# Antibody Fv variants against a Streptomyces SH3b domain-containing protein

Target, an SH3b domain-containing protein from Streptomyces: MALRSAPNRGSQIIRFAHRGDAVSIFCKTGGETVQGNPLWYLLTDGTWAWGAARYIDTIGPAPRWC

Starting Fv, with heavy and light chains each numbered sequentially: VH: QVQLQESGPGLVKPSETLSLTCTVSGGSVITPIYFWGWIRQPPGKGLEWIGSILGSGSTRYNPSLKSRVTISVDTSKNQFSLKMNSMTAADTAVYYCARIRLSPSPTRPGYVLRNLDYWGQGTLVTVSS VL: QSALTQPPSVSGAPGQRVAISCTGSSANIGAGEPVHWYQQLPRTAPKLLIYGNSERPSGVPDRFSGSQSGTSASLVITGLQPEDEADYFCQSFDESLRAIVFGTGTKVTVL

Predicted structure:
Amino acid sequence: MALRSAPNRGSQIIRFAHRGDAVSIFCKTGGETVQGNPLWYLLTDGTWAWGAARYIDTIGPAPRWC
Amino acid sequence: QVQLQESGPGLVKPSETLSLTCTVSGGSVITPIYFWGWIRQPPGKGLEWIGSILGSGSTRYNPSLKSRVTISVDTSKNQFSLKMNSMTAADTAVYYCARIRLSPSPTRPGYVLRNLDYWGQGTLVTVSS
Amino acid sequence: QSALTQPPSVSGAPGQRVAISCTGSSANIGAGEPVHWYQQLPRTAPKLLIYGNSERPSGVPDRFSGSQSGTSASLVITGLQPEDEADYFCQSFDESLRAIVFGTGTKVTVL
């Protein structure tokens, strides 16, 4: 999946994540709805980037709002 | 260094729409950890957050103002803007743009810092007939 | 109504200590949301003074310090200087409103 500069699919692609990759979620915000899910996660792995929550399974406590 | 500068009319008639622009220099409006905010301060009074925008369009608004506020970004000009409809005398204030930095709390895991680290110099908007 | 309440004014002589309280609720400071402080000199924009409850940005003197406990935060100025005469605002995040909230503001007068 593309990880982006803003919580929408029109923003710049910063990097990619693949199925099965572990990611570190910093916080969540609302953004473009992707397949019925309006949430996006700010990810901290290396370079800060936004990923659509639809494609990210969470482990542990729910992220806080940005 | 990053600098923010407000521009727009200083006088608005009652019931009309305020339109302000903030020009960002020394940094990019397209940065994942920065929200770009508008704050106002009525003369002799306190600060009120109006709303903010992330990069290319995710917005958040003060619930008390949400019905009449629109914030937008023009990435090609490195600018973000405020429109506020139905202005009244109560909306007379100095309007500031600011950068809101997201960062981890050093003492509380999982908590988010949201400090306003750079401010424009402000522009007075007077609502008068 | 402001979500964060501050005393309208405090005063002290040069060299003295003043403290400014910032009182919130269980929806903001009491929920663990960090507190930031801004100094606003007359006719100027606010400037970040303290962030993350107690962190000082580069260039802020160590006579400024911040703390948080329960639903409240405090800004302390020691060794008060004439140039510290300004308005001071706290800021946090309200989880219920999902909004940035500012304190009511405190004018510091140097006697």
């Amino acid at each position: 999946m593309a990880l982006r500069s803003a919580p929408n699919r029109g923003s710049q692609i910063i990097r990619f994540a693949h199925r099965g990759d572990a990611v570190s979620i910093f916080c969540k915000t609302g953004g473009e709805t992707v397949q019925g899910n309006p949430l996006w996660y700010l990810l901290t792995d290396g370079t800060w980037a936004w990923g659509a929550a639809r494609y990210i399974d969470t482990i542990g406590p729910a992220p806080r709002w940005c | 260094q990053v600098q923010l500068q407000e521009s727009g009319p200083g006088l608005v008639k009652p019931s009309e729409t305020l339109s302000l622009t903030c020009t960002v220099s020394g940094g990019s409006v397209i940065t994942p950890i920065y929200f770009w905010g508008w704050i106002r301060q009525p003369p002799g009074k306190g600060l009120e957050w109006i709303g903010s925008i992330l990069g290319s369009g995710s917005t958040r608004y003060n619930p008390s103002l949400k019905s009449r506020v629109t914030i937008s970004v023009d990435t090609s000009k490195n600018q973000f803007s405020l429109k506020m409809n139905s202005m009244t005398a109560a909306d007379t204030a100095v309007y500031y743009c600011a950068r809101i930095r997201l960062s981890p709390s050093p003492t509380r895991p999982g908590y988010v810092l949201r400090n306003l680290d750079y401010w424009g110099q402000g522009t007075l908007v007077t609502v008068s007939s | 109504q402001s979500a964060l309440t501050q005393p309208p004014s405090v005063s002290g002589a040069p060299g003295q200590r003043v403290a400014i309280s910032c009182t919130g609720s269980s929806a903001n400071i009491g929920a663990g949301e960090p507190v930031h402080w801004y100094q606003q000199l007359p006719r100027t924009a606010p400037k970040l003074l303290i962030y993350g409850n107690s962190e000082r940005p580069s260039g802020v003197p160590d006579r400024f310090s911040g703390s948080q406990s329960g639903t409240s935060a405090s800004l302390v100025i020691t060794g008060l200087q004439p140039e510290d005469e300004a308005d001071y605002f706290c800021q946090s995040f309200d989880e219920s409103l999902r909004a940035i909230v500012f304190g009511t503001g405190t004018k510091v007068t140097v006697l």

All structures and changes in binding described here were predicted by computation, not measured.

Variant 1. What heavy I30L + S58R with light R98Q did to predicted binding, relative to the starting baseline, was reduce it. Heavy Ser58 had hydrogen-bonded to the backbone of target Gly30, light Arg98 had rested against target Trp65, and heavy Ile30 had only grazed target Ser5. The variant could not be placed reliably, leaving its contacts unknown, but a long arginine may be a poor substitute for a serine so close to the target's backbone.

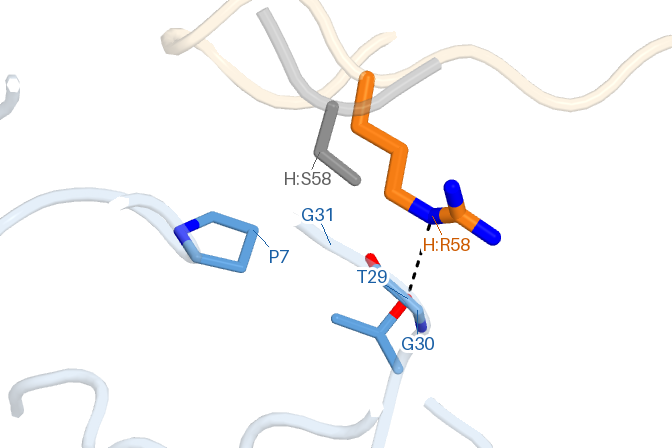
Heavy S58R near target Pro7, Thr29, Gly30 and Gly31, with the old side chain in gray, the new one in orange and target residues in blue. In every panel, a dashed line is a polar contact in that particular model; a bond that most other predictions lack is treated as absent in the text.

Variant 2. Note on heavy R60N + Y111H: predicted binding went down. Heavy Arg60 had hydrogen-bonded to target Thr29 and the Gly30 backbone, while heavy Tyr111 had both packed against and hydrogen-bonded to target Arg64. No dependable pose emerged. Both replacements were shorter and may have fallen short of those partners.

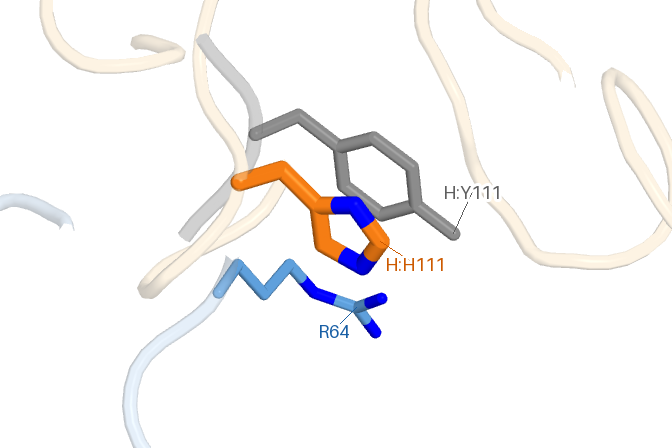
Heavy Y111H beside target Arg64.

Variant 3. For the binder carrying heavy S103N with light R98K, predicted association was disfavored relative to the baseline, and the pose was uncertain. Heavy Ser103 had only brushed target Phe26. Lysine kept the charge of light Arg98 but lacked its flat guanidinium group, which may suit the ring of target Trp65 better.

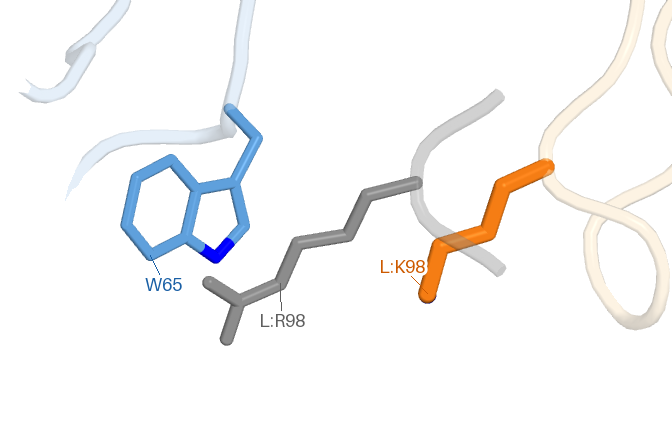
Light R98K beside target Trp65.

Variant 4. What heavy Y111R with light F93I did to predicted binding was weaken it. Light Phe93 had made no lasting contact with the target, whereas heavy Tyr111 had engaged target Arg64. An arginine there could have brought like charges together, though the complex was too poorly defined to confirm this.

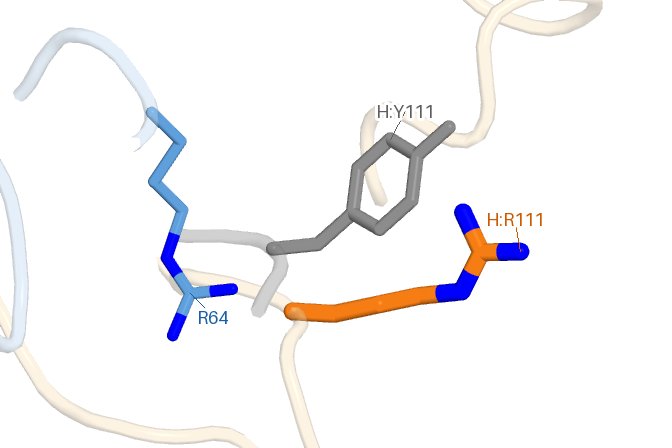
Heavy Y111R beside target Arg64.

Variant 5. Note on heavy G110R + V112A: modelled binding fell, with no reliable pose. Heavy Val112 had packed against target Phe26, and alanine offered less nonpolar surface for that ring. Heavy Gly110 had lain at the edge of target Phe26 and Arg64, where added bulk and positive charge may have been unwelcome.

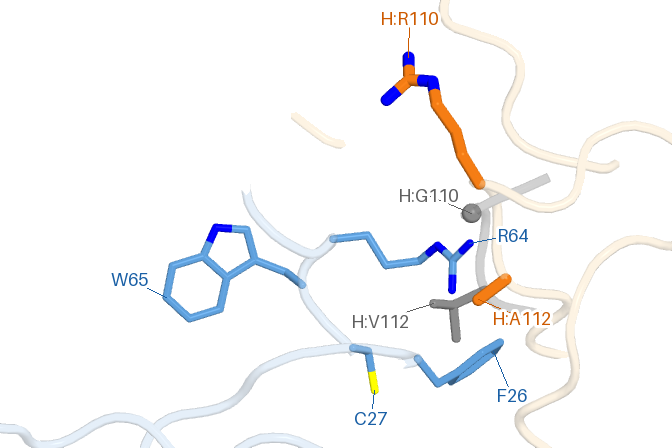
Heavy V112A and G110R near target Phe26, Cys27, Arg64 and Trp65.

Variant 6. With heavy L54I + L102F, the predicted association was less favorable than the baseline's. Heavy Leu54 had sat against target Pro7 and Trp50, and heavy Leu102 against target Cys66. The new contacts could not be established. Both swaps stayed hydrophobic, suggesting that shape mattered at one or both sites.

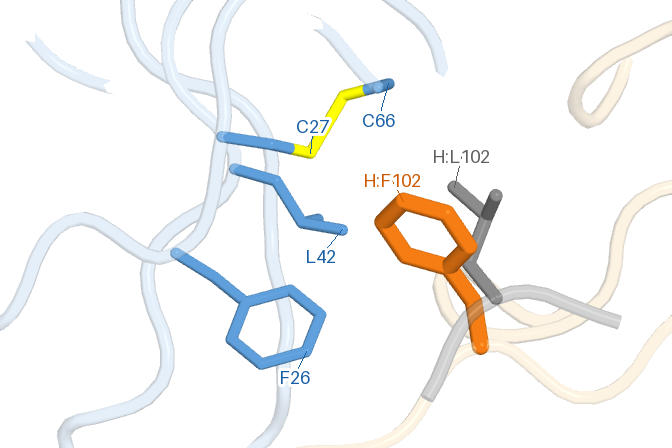
Heavy L102F near target Phe26, Cys27, Leu42 and Cys66.

Variant 7. The effect of heavy I33Y + P104L on predicted binding was to lower it. Heavy Ile33 and Pro104 had both leaned on target Trp48, with the proline also reaching target Phe26. Larger side chains may have crowded these rings, or losing the proline may have loosened CDR-H3; the pose was too uncertain to tell.

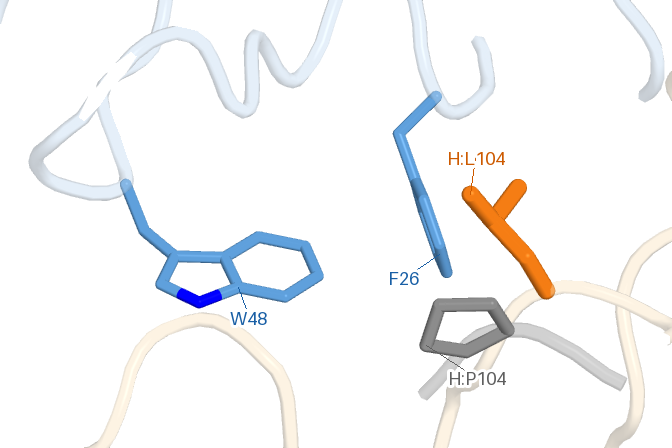
Heavy P104L near target Phe26 and Trp48.

Variant 8. Note on heavy P32V with light L97Q: predicted binding went up. Heavy Val32 kept the proline's packing against target Ser5 and Trp48 but lost its backbone hydrogen bond to target Trp50. Light position 97 had no steady contact before or after. Elsewhere, heavy Arg60 gained a hydrogen bond to the backbone of target Cys66. This exchange did not clearly explain the gain. Both swaps were carried into the new baseline.

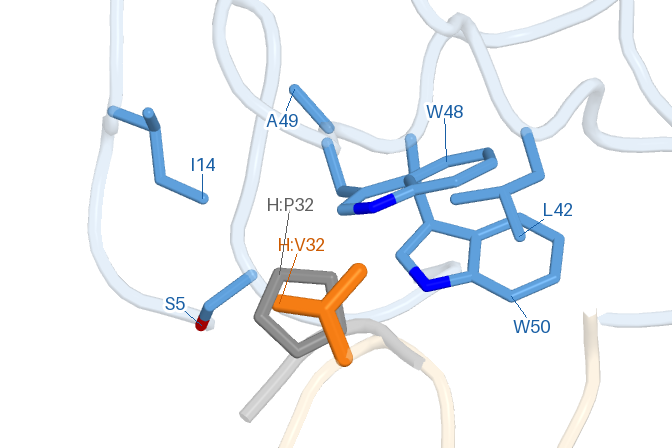
Heavy P32V near target Ser5, Leu42, Trp48 and Trp50.

Variant 9. For the binder carrying heavy S58V + S103I, predicted association was strongly disfavored relative to the new baseline, and no clear pose was found. Valine lacked the hydroxyl that heavy Ser58 could offer the backbone of target Gly30. Heavy Ser103 had scarcely met target Phe26, but isoleucine added bulk there. As in variants 1 and 3, a small polar residue may have fitted better at either site.

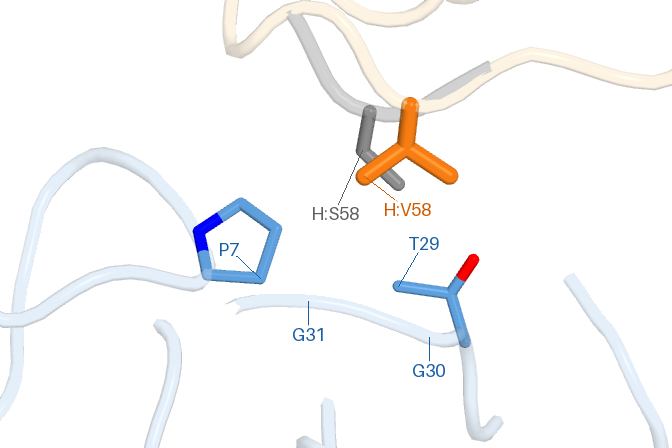
Heavy S58V near target Pro7, Thr29, Gly30 and Gly31.

Variant 10. What heavy Y111E with light R98Y did to predicted binding was cut it sharply. The swaps removed the heavy tyrosine lying against target Arg64 and the light arginine lying against target Trp65. Glutamate might in principle have paired with Arg64, but no credible pose resulted. With variant 4, this hinted that charge of either sign was no substitute for the ring of heavy Tyr111.

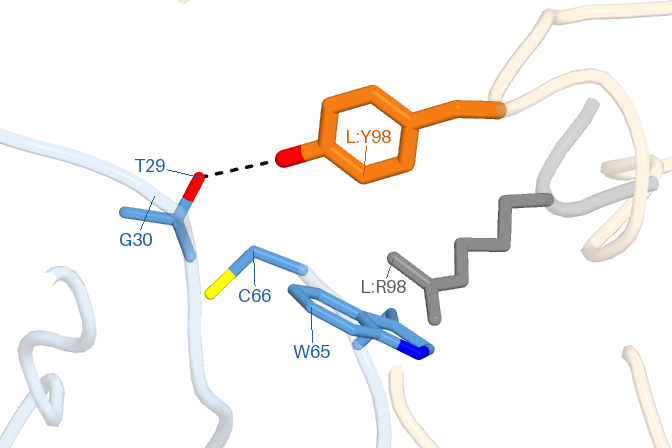
Light R98Y near target Thr29, Gly30, Trp65 and Cys66.

Variant 11. Note on heavy L54Y + R60Y: computed binding dropped. Heavy Leu54 had packed against target Pro7 and Trp50, and heavy Arg60 had hydrogen-bonded to the backbone of target Cys66. The pose was unresolved, but two rigid rings may have been hard to accommodate in CDR-H2.

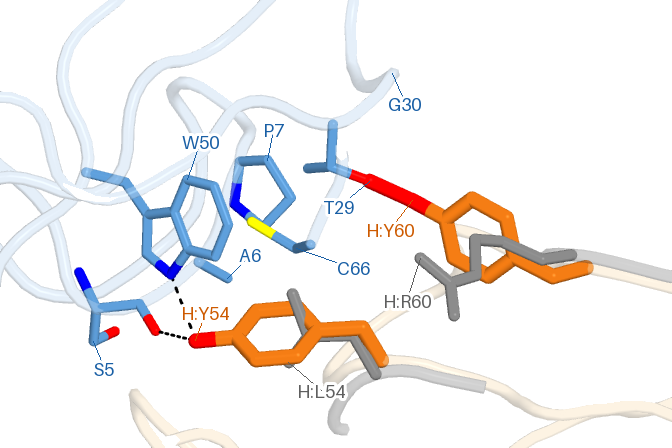
Heavy L54Y and R60Y near target Pro7, Thr29, Trp50 and Cys66.

Variant 12. For the binder carrying heavy V32P + I33G with light Q97G, predicted association fell below the baseline's, without a trustworthy pose. Heavy Val32, which had touched target Ser5 and Trp48, reverted to proline, and light Gln97 had held no steady contact. Glycine at heavy position 33 left no side chain to cover target Trp48, a plausible cost.

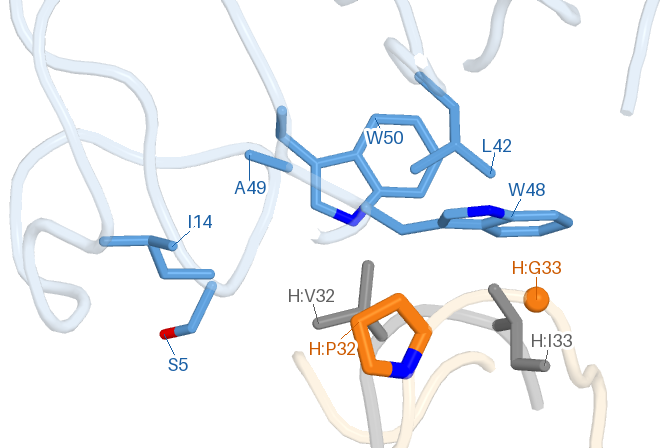
Heavy V32P and I33G near target Ser5, Leu42, Trp48 and Trp50.

Variant 13. What heavy I33P + G57I did to predicted binding was improve it greatly. Heavy Pro33 stayed against target Trp48, and heavy Ile57 packed onto target Pro7 and Asn8, where glycine had made no steady contact. Neighbors shifted too: heavy Val32 traded target Ser5 for Leu42, heavy Leu54 traded target Pro7 for Thr29 and Cys66, and heavy Pro104 left target Trp48. The added nonpolar surface and a stiffer CDR-H1 could each have helped, but were not tested apart. This became the baseline.

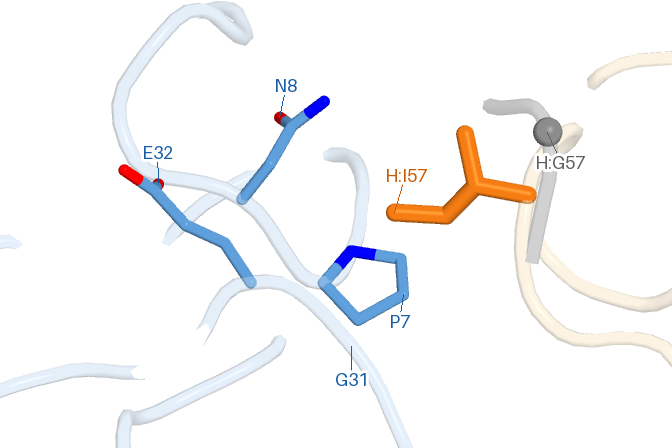
Heavy G57I near target Pro7, Asn8, Gly31 and Glu32.

Variant 14. Note on heavy V32Q + F35V + R60N: predicted binding rose. Heavy Gln32 kept target Trp48 but let go of Leu42. Heavy Phe35 had packed against target Cys66 and heavy Arg60 had hydrogen-bonded to its backbone; neither replacement held a steady contact. However, light Phe93 now packed against target Trp65, and light Glu95 exchanged its salt bridge with target Arg64 for packing on that residue and a hydrogen bond to the Trp65 backbone. The smaller residues may have let the light chain settle against the target's C-terminal loop. R60N had also been part of variant 2, so its effect evidently depended on context or was outweighed by other swaps. All three were kept in the baseline.

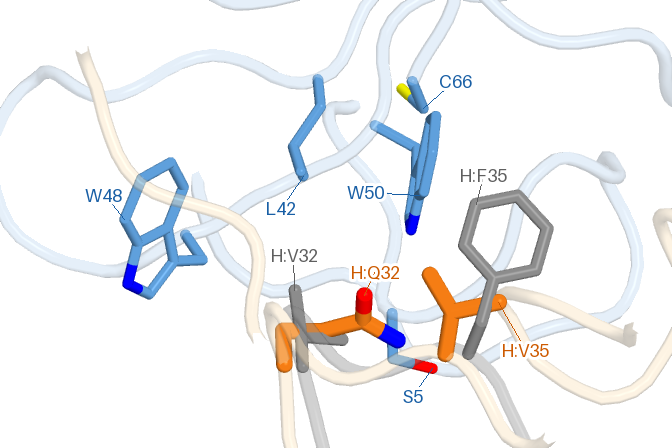
Heavy V32Q and F35V near target Leu42, Trp48, Trp50 and Cys66.

Variant 15. With heavy Q32E + L54W + P104E, the predicted association was far less favorable than the baseline's, and the pose was indeterminate. Heavy Gln32 and Pro104 had rested on target Trp48 and Phe26 respectively, aromatic surfaces with little to offer a carboxylate. Tryptophan may also have been too large for the place heavy Leu54 had filled among target Thr29, Trp50 and Cys66.

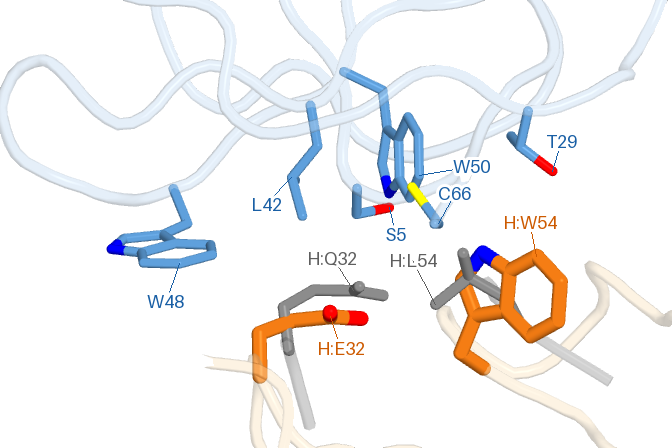
Heavy L54W and Q32E near target Thr29, Trp48, Trp50 and Cys66.

Variant 16. What heavy Q32P + Y111P + L113F did to predicted binding was reduce it. Heavy Pro32 touched target Leu42 as well as Trp48, and heavy position 113 remained without steady contact. Heavy Pro111 packed against target Phe26 and Cys27, giving up the tyrosine's hydrogen bond and packing with target Arg64, while light Phe93 lost target Trp65. The new packing apparently did not make up for a looser hold on the C-terminal loop.

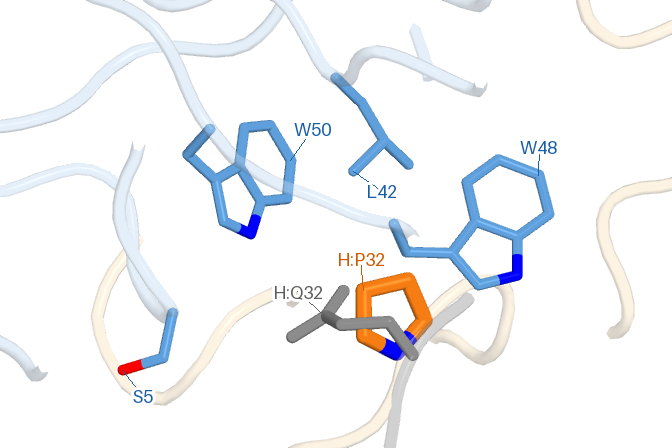
Heavy Q32P near target Ser5, Leu42, Trp48 and Trp50.

Variant 17. Note on heavy G55V + R114L: predicted binding went down steeply, with no convincing pose. Heavy Arg114 had hydrogen-bonded to the backbone of target Trp65 and packed against Cys66, and a leucine side chain could not supply that bond. Heavy Gly55 had just skirted target Ala6 and Pro7, where valine may have crowded the target or strained CDR-H2.

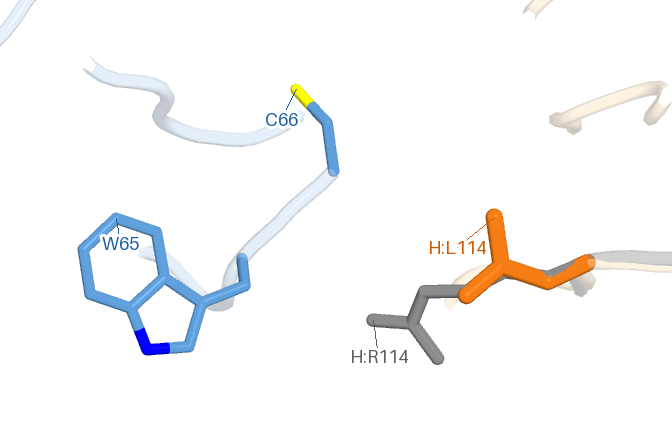
Heavy R114L, laid onto the baseline's pose, beside target Trp65 and Cys66.

Variant 14 was the best design overall, with a confidently modelled interface and far better predicted binding than the start. It carried heavy P32Q + I33P + F35V + G57I + R60N with light L97Q.

Final Fv: VH: QVQLQESGPGLVKPSETLSLTCTVSGGSVITQPYVWGWIRQPPGKGLEWIGSILGSISTNYNPSLKSRVTISVDTSKNQFSLKMNSMTAADTAVYYCARIRLSPSPTRPGYVLRNLDYWGQGTLVTVSS VL: QSALTQPPSVSGAPGQRVAISCTGSSANIGAGEPVHWYQQLPRTAPKLLIYGNSERPSGVPDRFSGSQSGTSASLVITGLQPEDEADYFCQSFDESQRAIVFGTGTKVTVL

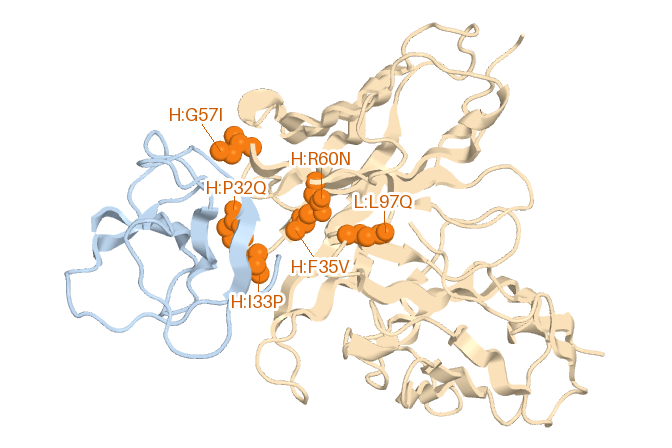
The final complex, with the target in pale blue, the binder in pale orange and side chains that differ from the start as orange spheres.

The predictions favored a binder that engaged the target's C-terminal loop with both chains. Target Arg64 was met by the ring and hydroxyl of heavy Tyr111, a salt bridge from light Glu33, and packing from light Glu95. Target Trp65 took packing from light Phe93, Glu95 and Arg98, and backbone hydrogen bonds from light Glu95 and heavy Arg114, which also lay against target Cys66.

Elsewhere, the models mostly favored modestly sized nonpolar side chains: heavy Leu102, Pro104 and Val112 on target Phe26, heavy Leu54 among target Thr29, Trp50 and Cys66, heavy Ile57 on target Pro7 and Asn8, and heavy Pro33 on target Trp48. Heavy position 32 also met Trp48 and accepted either valine or glutamine. Target Thr29 and Gly30 suited a small hydrogen-bonding residue, heavy Ser58, with light Arg98 also bonding to Thr29.

The predictions argued against replacing heavy Ser58, Tyr111 or Arg114 or light Arg98, putting large rings at heavy position 54, and placing acids against target Phe26 and Trp48. Every variant combined swaps, so these preferences remain inferences about the individual positions.